The target is a DUF721 domain-containing protein from Cystobacterineae.

Target sequence: MNVKNERPQGTETVPPPGCEAAVLFEVIWGSLVDLLGTPATATLIRRSLKLAAQNAPELQGISVSRERFEYRLILPPEWRDGTIGTLDGLRAVARELQPLLQELTGPVVVRRLRGIPEVERCRLFPPEDAS

Starting minibinder sequence: QKFPLDESIIEKTVELTADEIEELINDPDITPEELLKEALEMFKNFLSFFAKYFKDTDGLKELFREMAKLLKKFAPKIDVSDQDFYDIFDKILQ

The two are predicted to dock like this:
Amino acid sequence: MNVKNERPQGTETVPPPGCEAAVLFEVIWGSLVDLLGTPATATLIRRSLKLAAQNAPELQGISVSRERFEYRLILPPEWRDGTIGTLDGLRAVARELQPLLQELTGPVVVRRLRGIPEVERCRLFPPEDAS
Amino acid sequence: QKFPLDESIIEKTVELTADEIEELINDPDITPEELLKEALEMFKNFLSFFAKYFKDTDGLKELFREMAKLLKKFAPKIDVSDQDFYDIFDKILQ
């Protein structure tokens, strides 16, 4: 049986255990804050959301709020209940985020994000198409 | 392998910082002191990151100079002393 053949990535329909989209997004957010600080993280995530949302309507409702220099990642409730498609939405954000991080920090930040077991297991930062 | 802190990385860092400053300038409630504080915090965070993960002292000095130019460009009416910038730089190099 070949459910993954209908989906080239093989993860869109049923997330693997431990791949809850809200948890992963918050892990990525926290890791970026630890490395680059909150303002840079907020700017990078906003850019990635803007770019990814053009083709991923499930990203509507996600925002980065700013109140007196306190930046917060705001996720809709369905991102916490395992709603199908949210992991692929996060993957779309990560795909836009990866080149921004590579331009800013070379491979350093992406490599550290890949070193997080759930990020690697859920393939949020897969290698680009290798030749 | 360590990446050099080259011109393209410095330019992207400056661009990201400038974009955040432009967002803050458009906030009608922000004061010049708050703008400077946020920009310096972002500057400190980048210098700390690059000092820790890129062993390129000349690149760090160039990044510091470019970020200082950026702050002066956006806040020409705010007197930002060279000592404030060097204090941040010294802390990061310790």

Every structure and every effect on binding described here comes from computation, and none has been measured.

The first candidate carries the replacement E20R, in the binder's first helix, and by the model it is far less likely to bind than the starting design. Glu20 rests against target Pro39 and hydrogen-bonds to Thr43 and Tyr71. With arginine the binder shifts, and the new side chain lies against target Val108. A positive charge may be unwelcome near the target's Arg46 and Arg47. The starting design remains the reference, the best design so far and the basis for the next candidate.

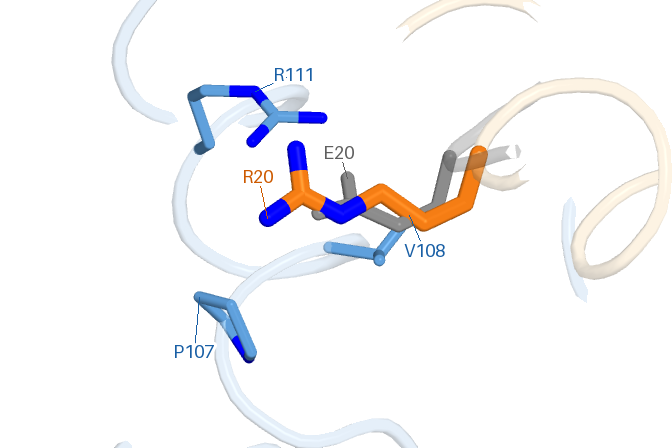
E20R near target Pro107, Val108 and Arg111, with the old binder laid onto the new pose, the old side chain gray, the new one orange and target residues blue. Here and below, any dashes link polar atoms that lie close in one sampled model; the text counts only contacts that most of the models share.

The replacement E7L, early in the same helix, greatly reduces predicted binding. Glu7 has no lasting contact with the target, yet the leucine variant cannot be placed on the target with confidence. The contacts do not explain this result.

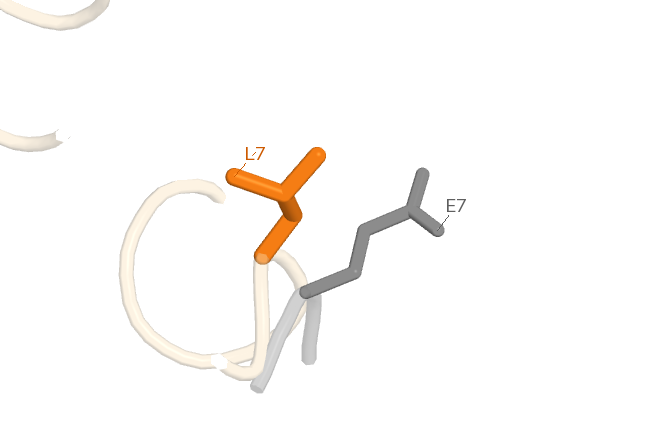
E7L laid onto the earlier design's pose, with no target residue near enough to draw.

I9Y is expected to hurt badly. Binder Ile9 only grazes target Glu103, Leu104 and Gly106, and with tyrosine no reliable arrangement of the complex emerges. This edge of the interface may have trouble accommodating a ring tipped with a hydroxyl group.

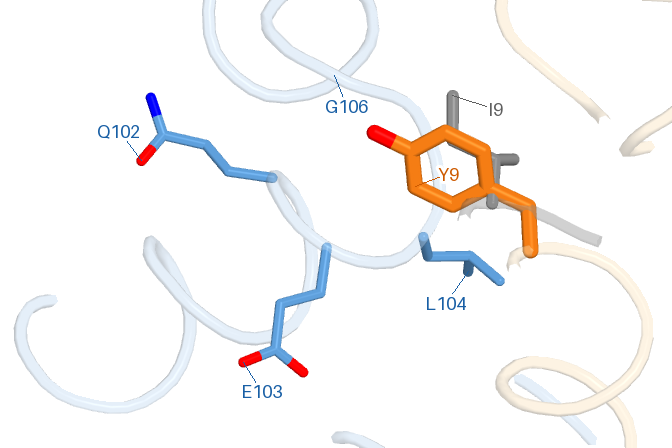
I9Y beside target Gln102, Glu103, Leu104 and Gly106.

In the second helix, N45T makes the binder much less likely to bind, by the model. Asn45 lies against target Leu36 and Gly37, whereas threonine keeps only Leu36. Binder Met42 also loses target Ala40, although binder Tyr53 gains a hydrogen bond to target Arg112. Threonine branches close to the backbone, which may suit both the helix and this close approach poorly.

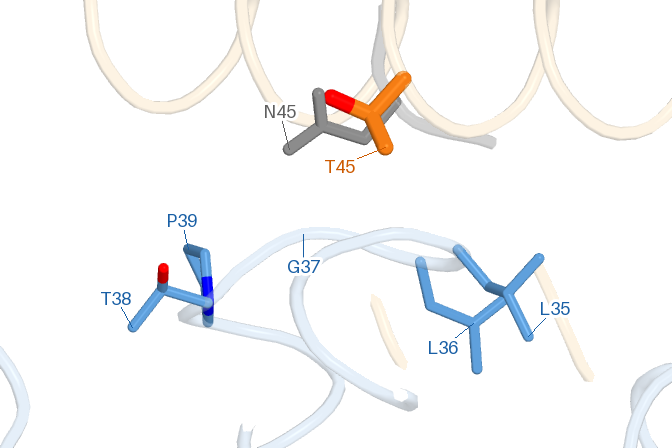
N45T alongside the target stretch from Leu35 to Pro39.

With F49L, predicted binding falls sharply. Phe49 projects from the second helix into a largely hydrophobic patch formed by target Leu35, Leu36, Thr105, Val108 and Val109. The leucine variant has no dependable binding position, which suggests that the patch needs the size and flat face of the ring as well as its nonpolar character.

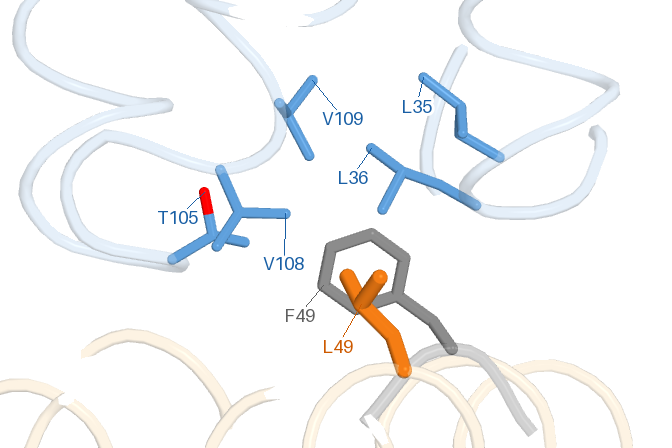
F49L among target Leu35, Leu36, Thr105, Val108 and Val109.

A polar replacement at the same position, F49N, is also expected to hurt severely. The model again fails to settle on a complex. Asparagine gives up the ring's bulk and would bring an amide into surroundings that probably offer it few hydrogen bonds. The binder keeps Phe49.

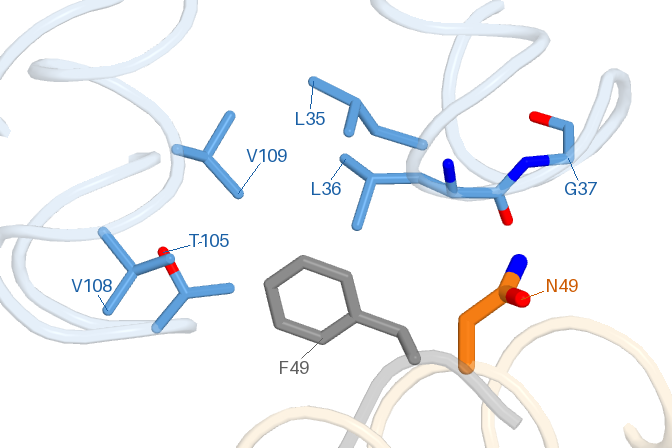
F49N with target Leu35, Leu36, Gly37, Thr105, Val108 and Val109.

The M42G candidate is far less likely to bind, according to the model. Met42, in the second helix, covers target Pro39 and Ala40, while glycine merely brushes Leu36. Binder Glu20 gains a salt bridge to target Arg46 but loses its hydrogen bond to Thr43, and binder Asp19 loses its salt bridge to target Arg47. Glycine probably leaves a gap and may also loosen the helix.

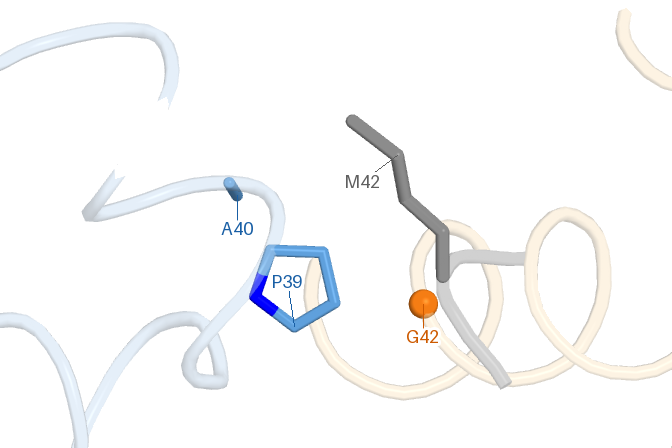
M42G opposite target Pro39 and Ala40.

E20F improves predicted binding. Phenylalanine gives up the glutamate's hydrogen bonds to target Thr43 and Tyr71, but keeps the contact with Pro39 and settles against Tyr71. Proline and tyrosine rings are good partners for an aromatic side chain, and burying phenylalanine avoids the cost of stripping water from a charge. Together with the arginine result, this suggests a site that prefers nonpolar surface. The candidate becomes the reference, and Phe20 is carried forward.

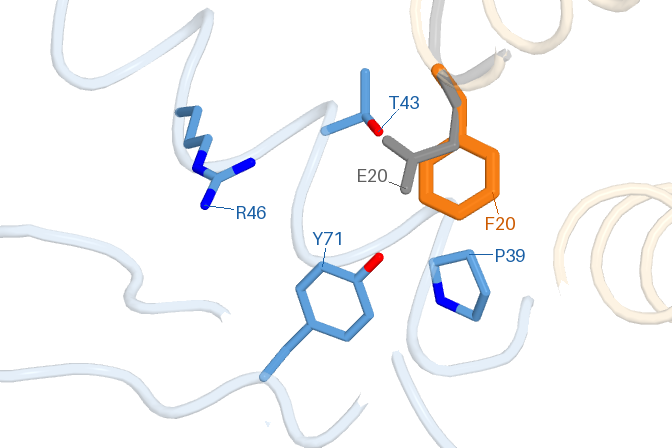
E20F with target Pro39, Thr43, Arg46 and Tyr71.

Against this new reference, I9F leaves predicted binding about the same. The ring makes fuller contact than isoleucine, lying along target Glu103 to Gly106. However, binder Leu16 loses target Leu104, and binder Glu34 loses a salt bridge to target Arg68, so gains and losses may cancel. The contrast with tyrosine points to the hydroxyl as the earlier difficulty, though the two were tried on different references. Ile9 stays.

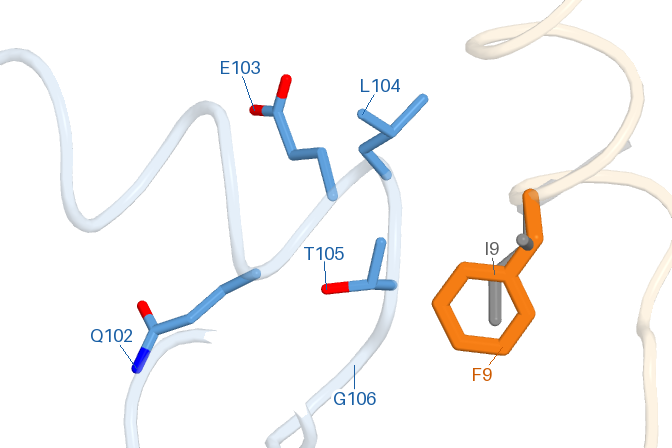
I9F along the target stretch from Gln102 to Gly106.

L16N brings a large drop in predicted binding. From the middle of the first helix, Leu16 nestles against target Thr43, Leu44 and Leu104, and with asparagine the binder finds no convincing placement. The two side chains are similar in size, so the loss of hydrophobic character is the likely cause.

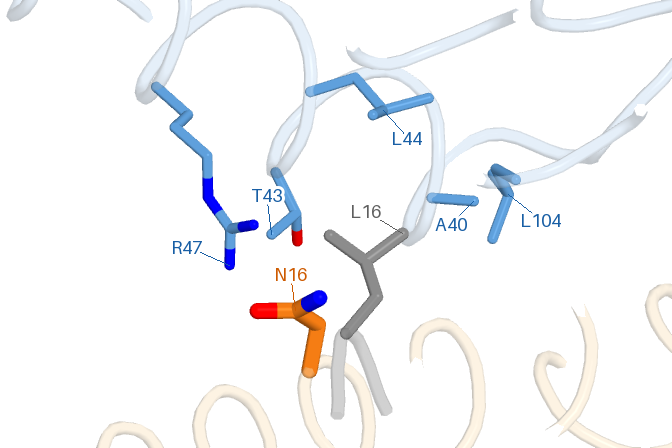
L16N laid onto the earlier design's pose, near target Ala40, Thr43, Leu44, Arg47 and Leu104.

The replacement K12N is expected neither to help nor to hurt. Lys12, in the first helix, touches target Glu103 and Leu104 and forms a salt bridge with the glutamate. Asparagine stays against Glu103 and hydrogen-bonds to its backbone. One polar interaction gives way to another, and the reference is retained.

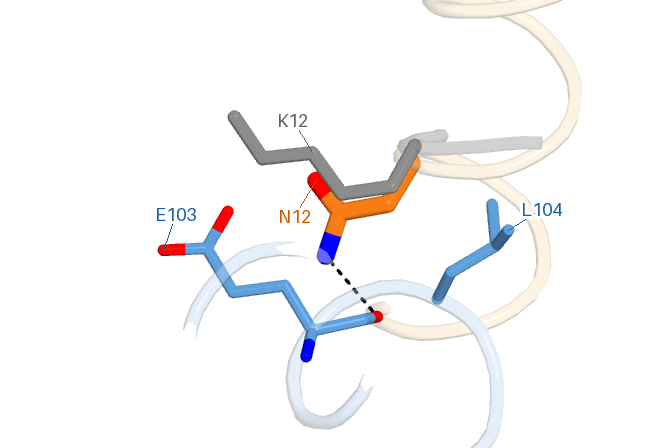
K12N next to target Glu103 and Leu104.

With D27E, in the loop after the first helix, the binder is about as likely to bind as the reference, by the model. Asp27 forms a salt bridge with target Arg66, whereas the longer glutamate only skims Arg46 and Arg66. The salt bridges from binder Lys12 to target Glu103 and from binder Glu34 to target Arg68 also disappear. These charge pairs seem to contribute little, perhaps because water competes for them.

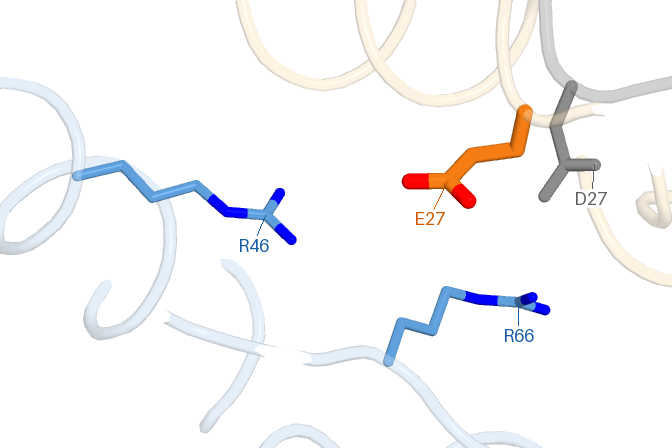
D27E near target Arg46 and Arg66.

D58G, in the binder's third helix, makes no appreciable difference to predicted binding. Neither aspartate nor glycine holds a contact with the target, which is consistent with a position outside the interface.

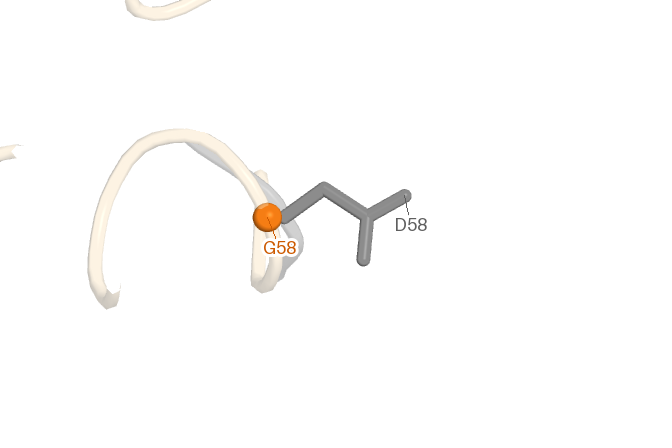
D58G, with no target residue close enough to be shown.

Predicted binding is essentially unchanged by E41D. Glu41, in the second helix, just reaches target Pro39, and the shorter aspartate makes no persistent contact. So light a touch probably adds little.

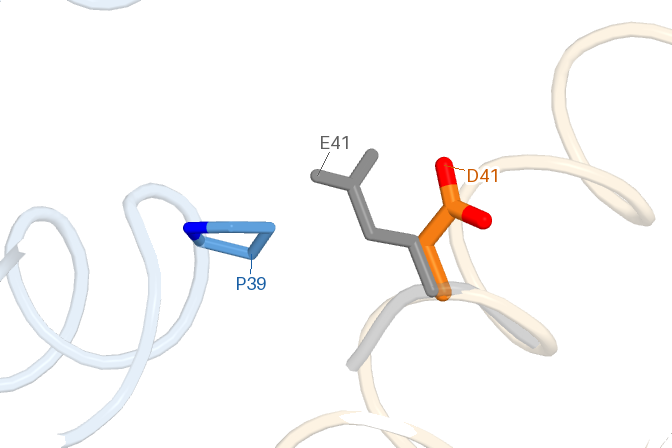
E41D and target Pro39.

The D27L candidate is level with the reference in predicted binding. Leucine still leans on target Arg66 but cannot form the aspartate's salt bridge. As with glutamate at this loop position, the charge pair appears dispensable. The reference still differs from the start only by E20F.

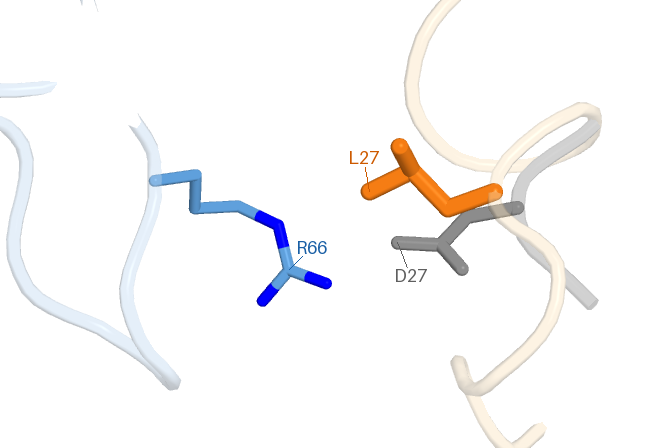
D27L beside target Arg66.

E23W, toward the end of the first helix, is expected to help. Glu23 offers a salt bridge to target Arg46, whereas tryptophan spreads across target Ala42, Arg46, Val64, Arg66 and Tyr71. Its broad indole ring suits both nonpolar side chains and the long stems and flat ends of arginines, and this packing plausibly outweighs the lost charge pair. Binder Asp19 and Phe20 also gain contact with target Thr43, and binder Tyr53 gains a hydrogen bond to target Arg112, while binder Leu16 and Glu34 lose their links to target Leu104 and Arg68, respectively. The candidate, with Phe20 and Trp23, becomes the reference.

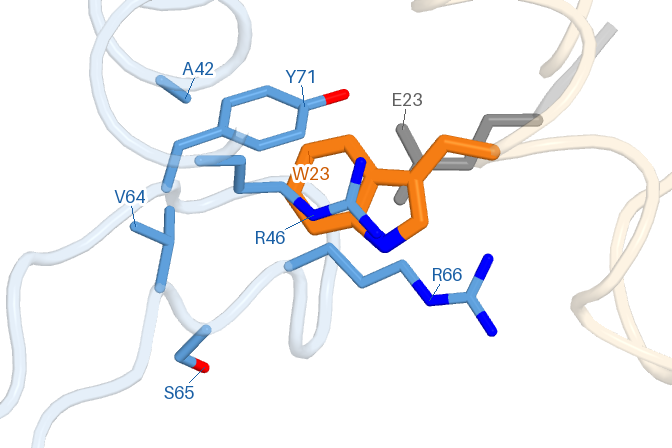
E23W among target Ala42, Arg46, Val64, Ser65, Arg66 and Tyr71.

On this background, N45Q has little effect on predicted binding. Binder Asn45 sits against target Gly37, and glutamine makes only glancing contact from Leu36 to Pro39. Unlike threonine, glutamine keeps the amide and is unbranched near the backbone, either of which could explain why it is tolerated.

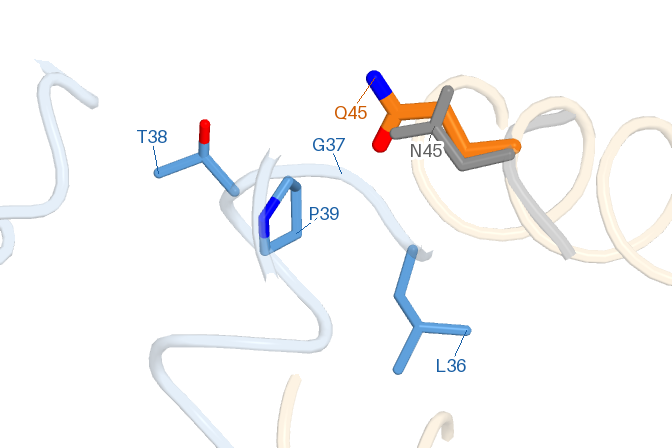
N45Q alongside target Leu36, Gly37, Thr38 and Pro39.

By the model, E38N leaves the binder about as likely to bind as before. Glu38, in the second helix, contacts target Phe69 and Tyr71 and hydrogen-bonds to the tyrosine. Asparagine preserves that bond and the Phe69 contact, so the charge seems unnecessary. Nearby, binder Lys37 meets target Phe69 as binder Leu24 and Ile30 leave it. The replacement is not adopted.

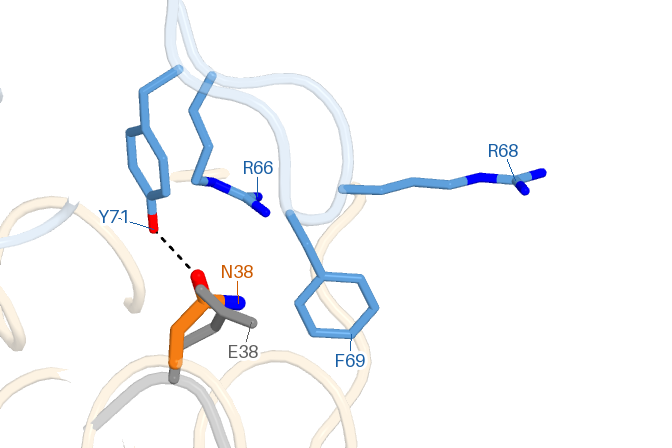
E38N with target Arg66, Arg68, Phe69 and Tyr71.

The replacement K12A is neutral for predicted binding. Alanine touches target Glu103 and Leu104 as lysine does, but without the salt bridge. Taken with the asparagine result, this suggests that binder position 12 needs neither length nor charge. The reference stands.

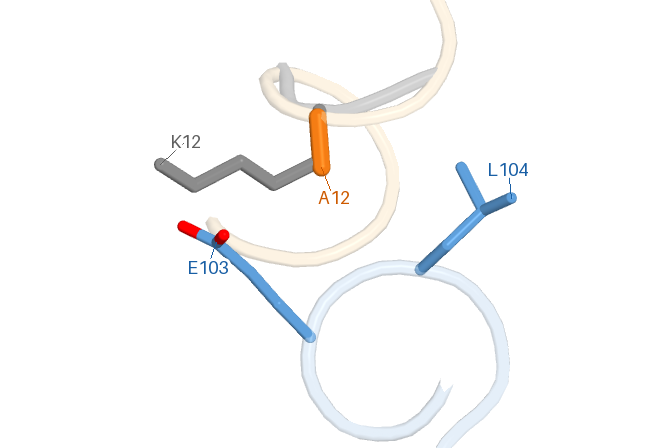
K12A next to target Glu103 and Leu104.

The best design overall carries E20F and E23W. By the model it is far more likely to bind than the starting design, and its interface is predicted with confidence.

Final sequence: QKFPLDESIIEKTVELTADFIEWLINDPDITPEELLKEALEMFKNFLSFFAKYFKDTDGLKELFREMAKLLKKFAPKIDVSDQDFYDIFDKILQ

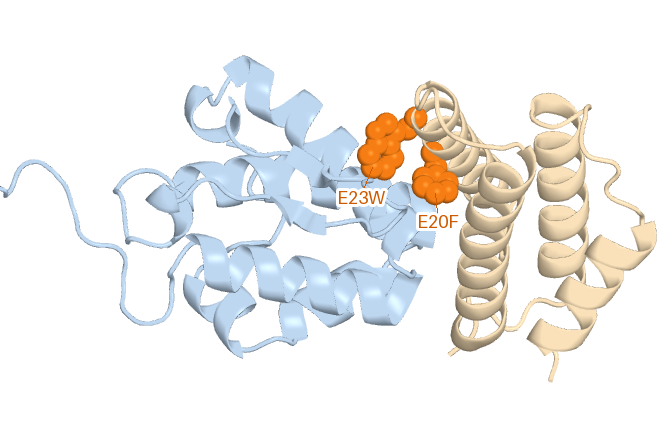
The whole final complex, with the target pale blue, the binder pale orange and the side chains introduced by E20F and E23W as orange spheres.

The predictions favor a binder that presents large nonpolar side chains from two helices. On the first, they favor phenylalanine at position 20 against target Pro39, Thr43 and Tyr71, tryptophan at 23 among target Ala42, Arg46, Val64, Arg66 and Tyr71, and leucine at 16 against target Thr43 and Leu44. On the second, they favor keeping methionine at 42 over target Pro39 and Ala40, an amide side chain at 45 near target Gly37, and phenylalanine at 49 in the patch around target Leu36, Val108 and Val109. Binder Phe46, Tyr53 and Phe54 extend this face in the modelled complex, though none is tested by replacement.

The charges at binder positions 12, 27 and 38 can each be removed at little predicted cost, and the replacements tried at 41 and 58 are tolerated. The predictions argue against arginine at 20, a polar side chain at 16, a smaller one at 49, glycine at 42, threonine at 45 and tyrosine at 9. They also disfavor leucine at 7, a reminder that a residue without steady target contacts can still matter. Both predicted gains come from exchanging an interface glutamate for an aromatic ring that can lie against the target surface around Tyr71.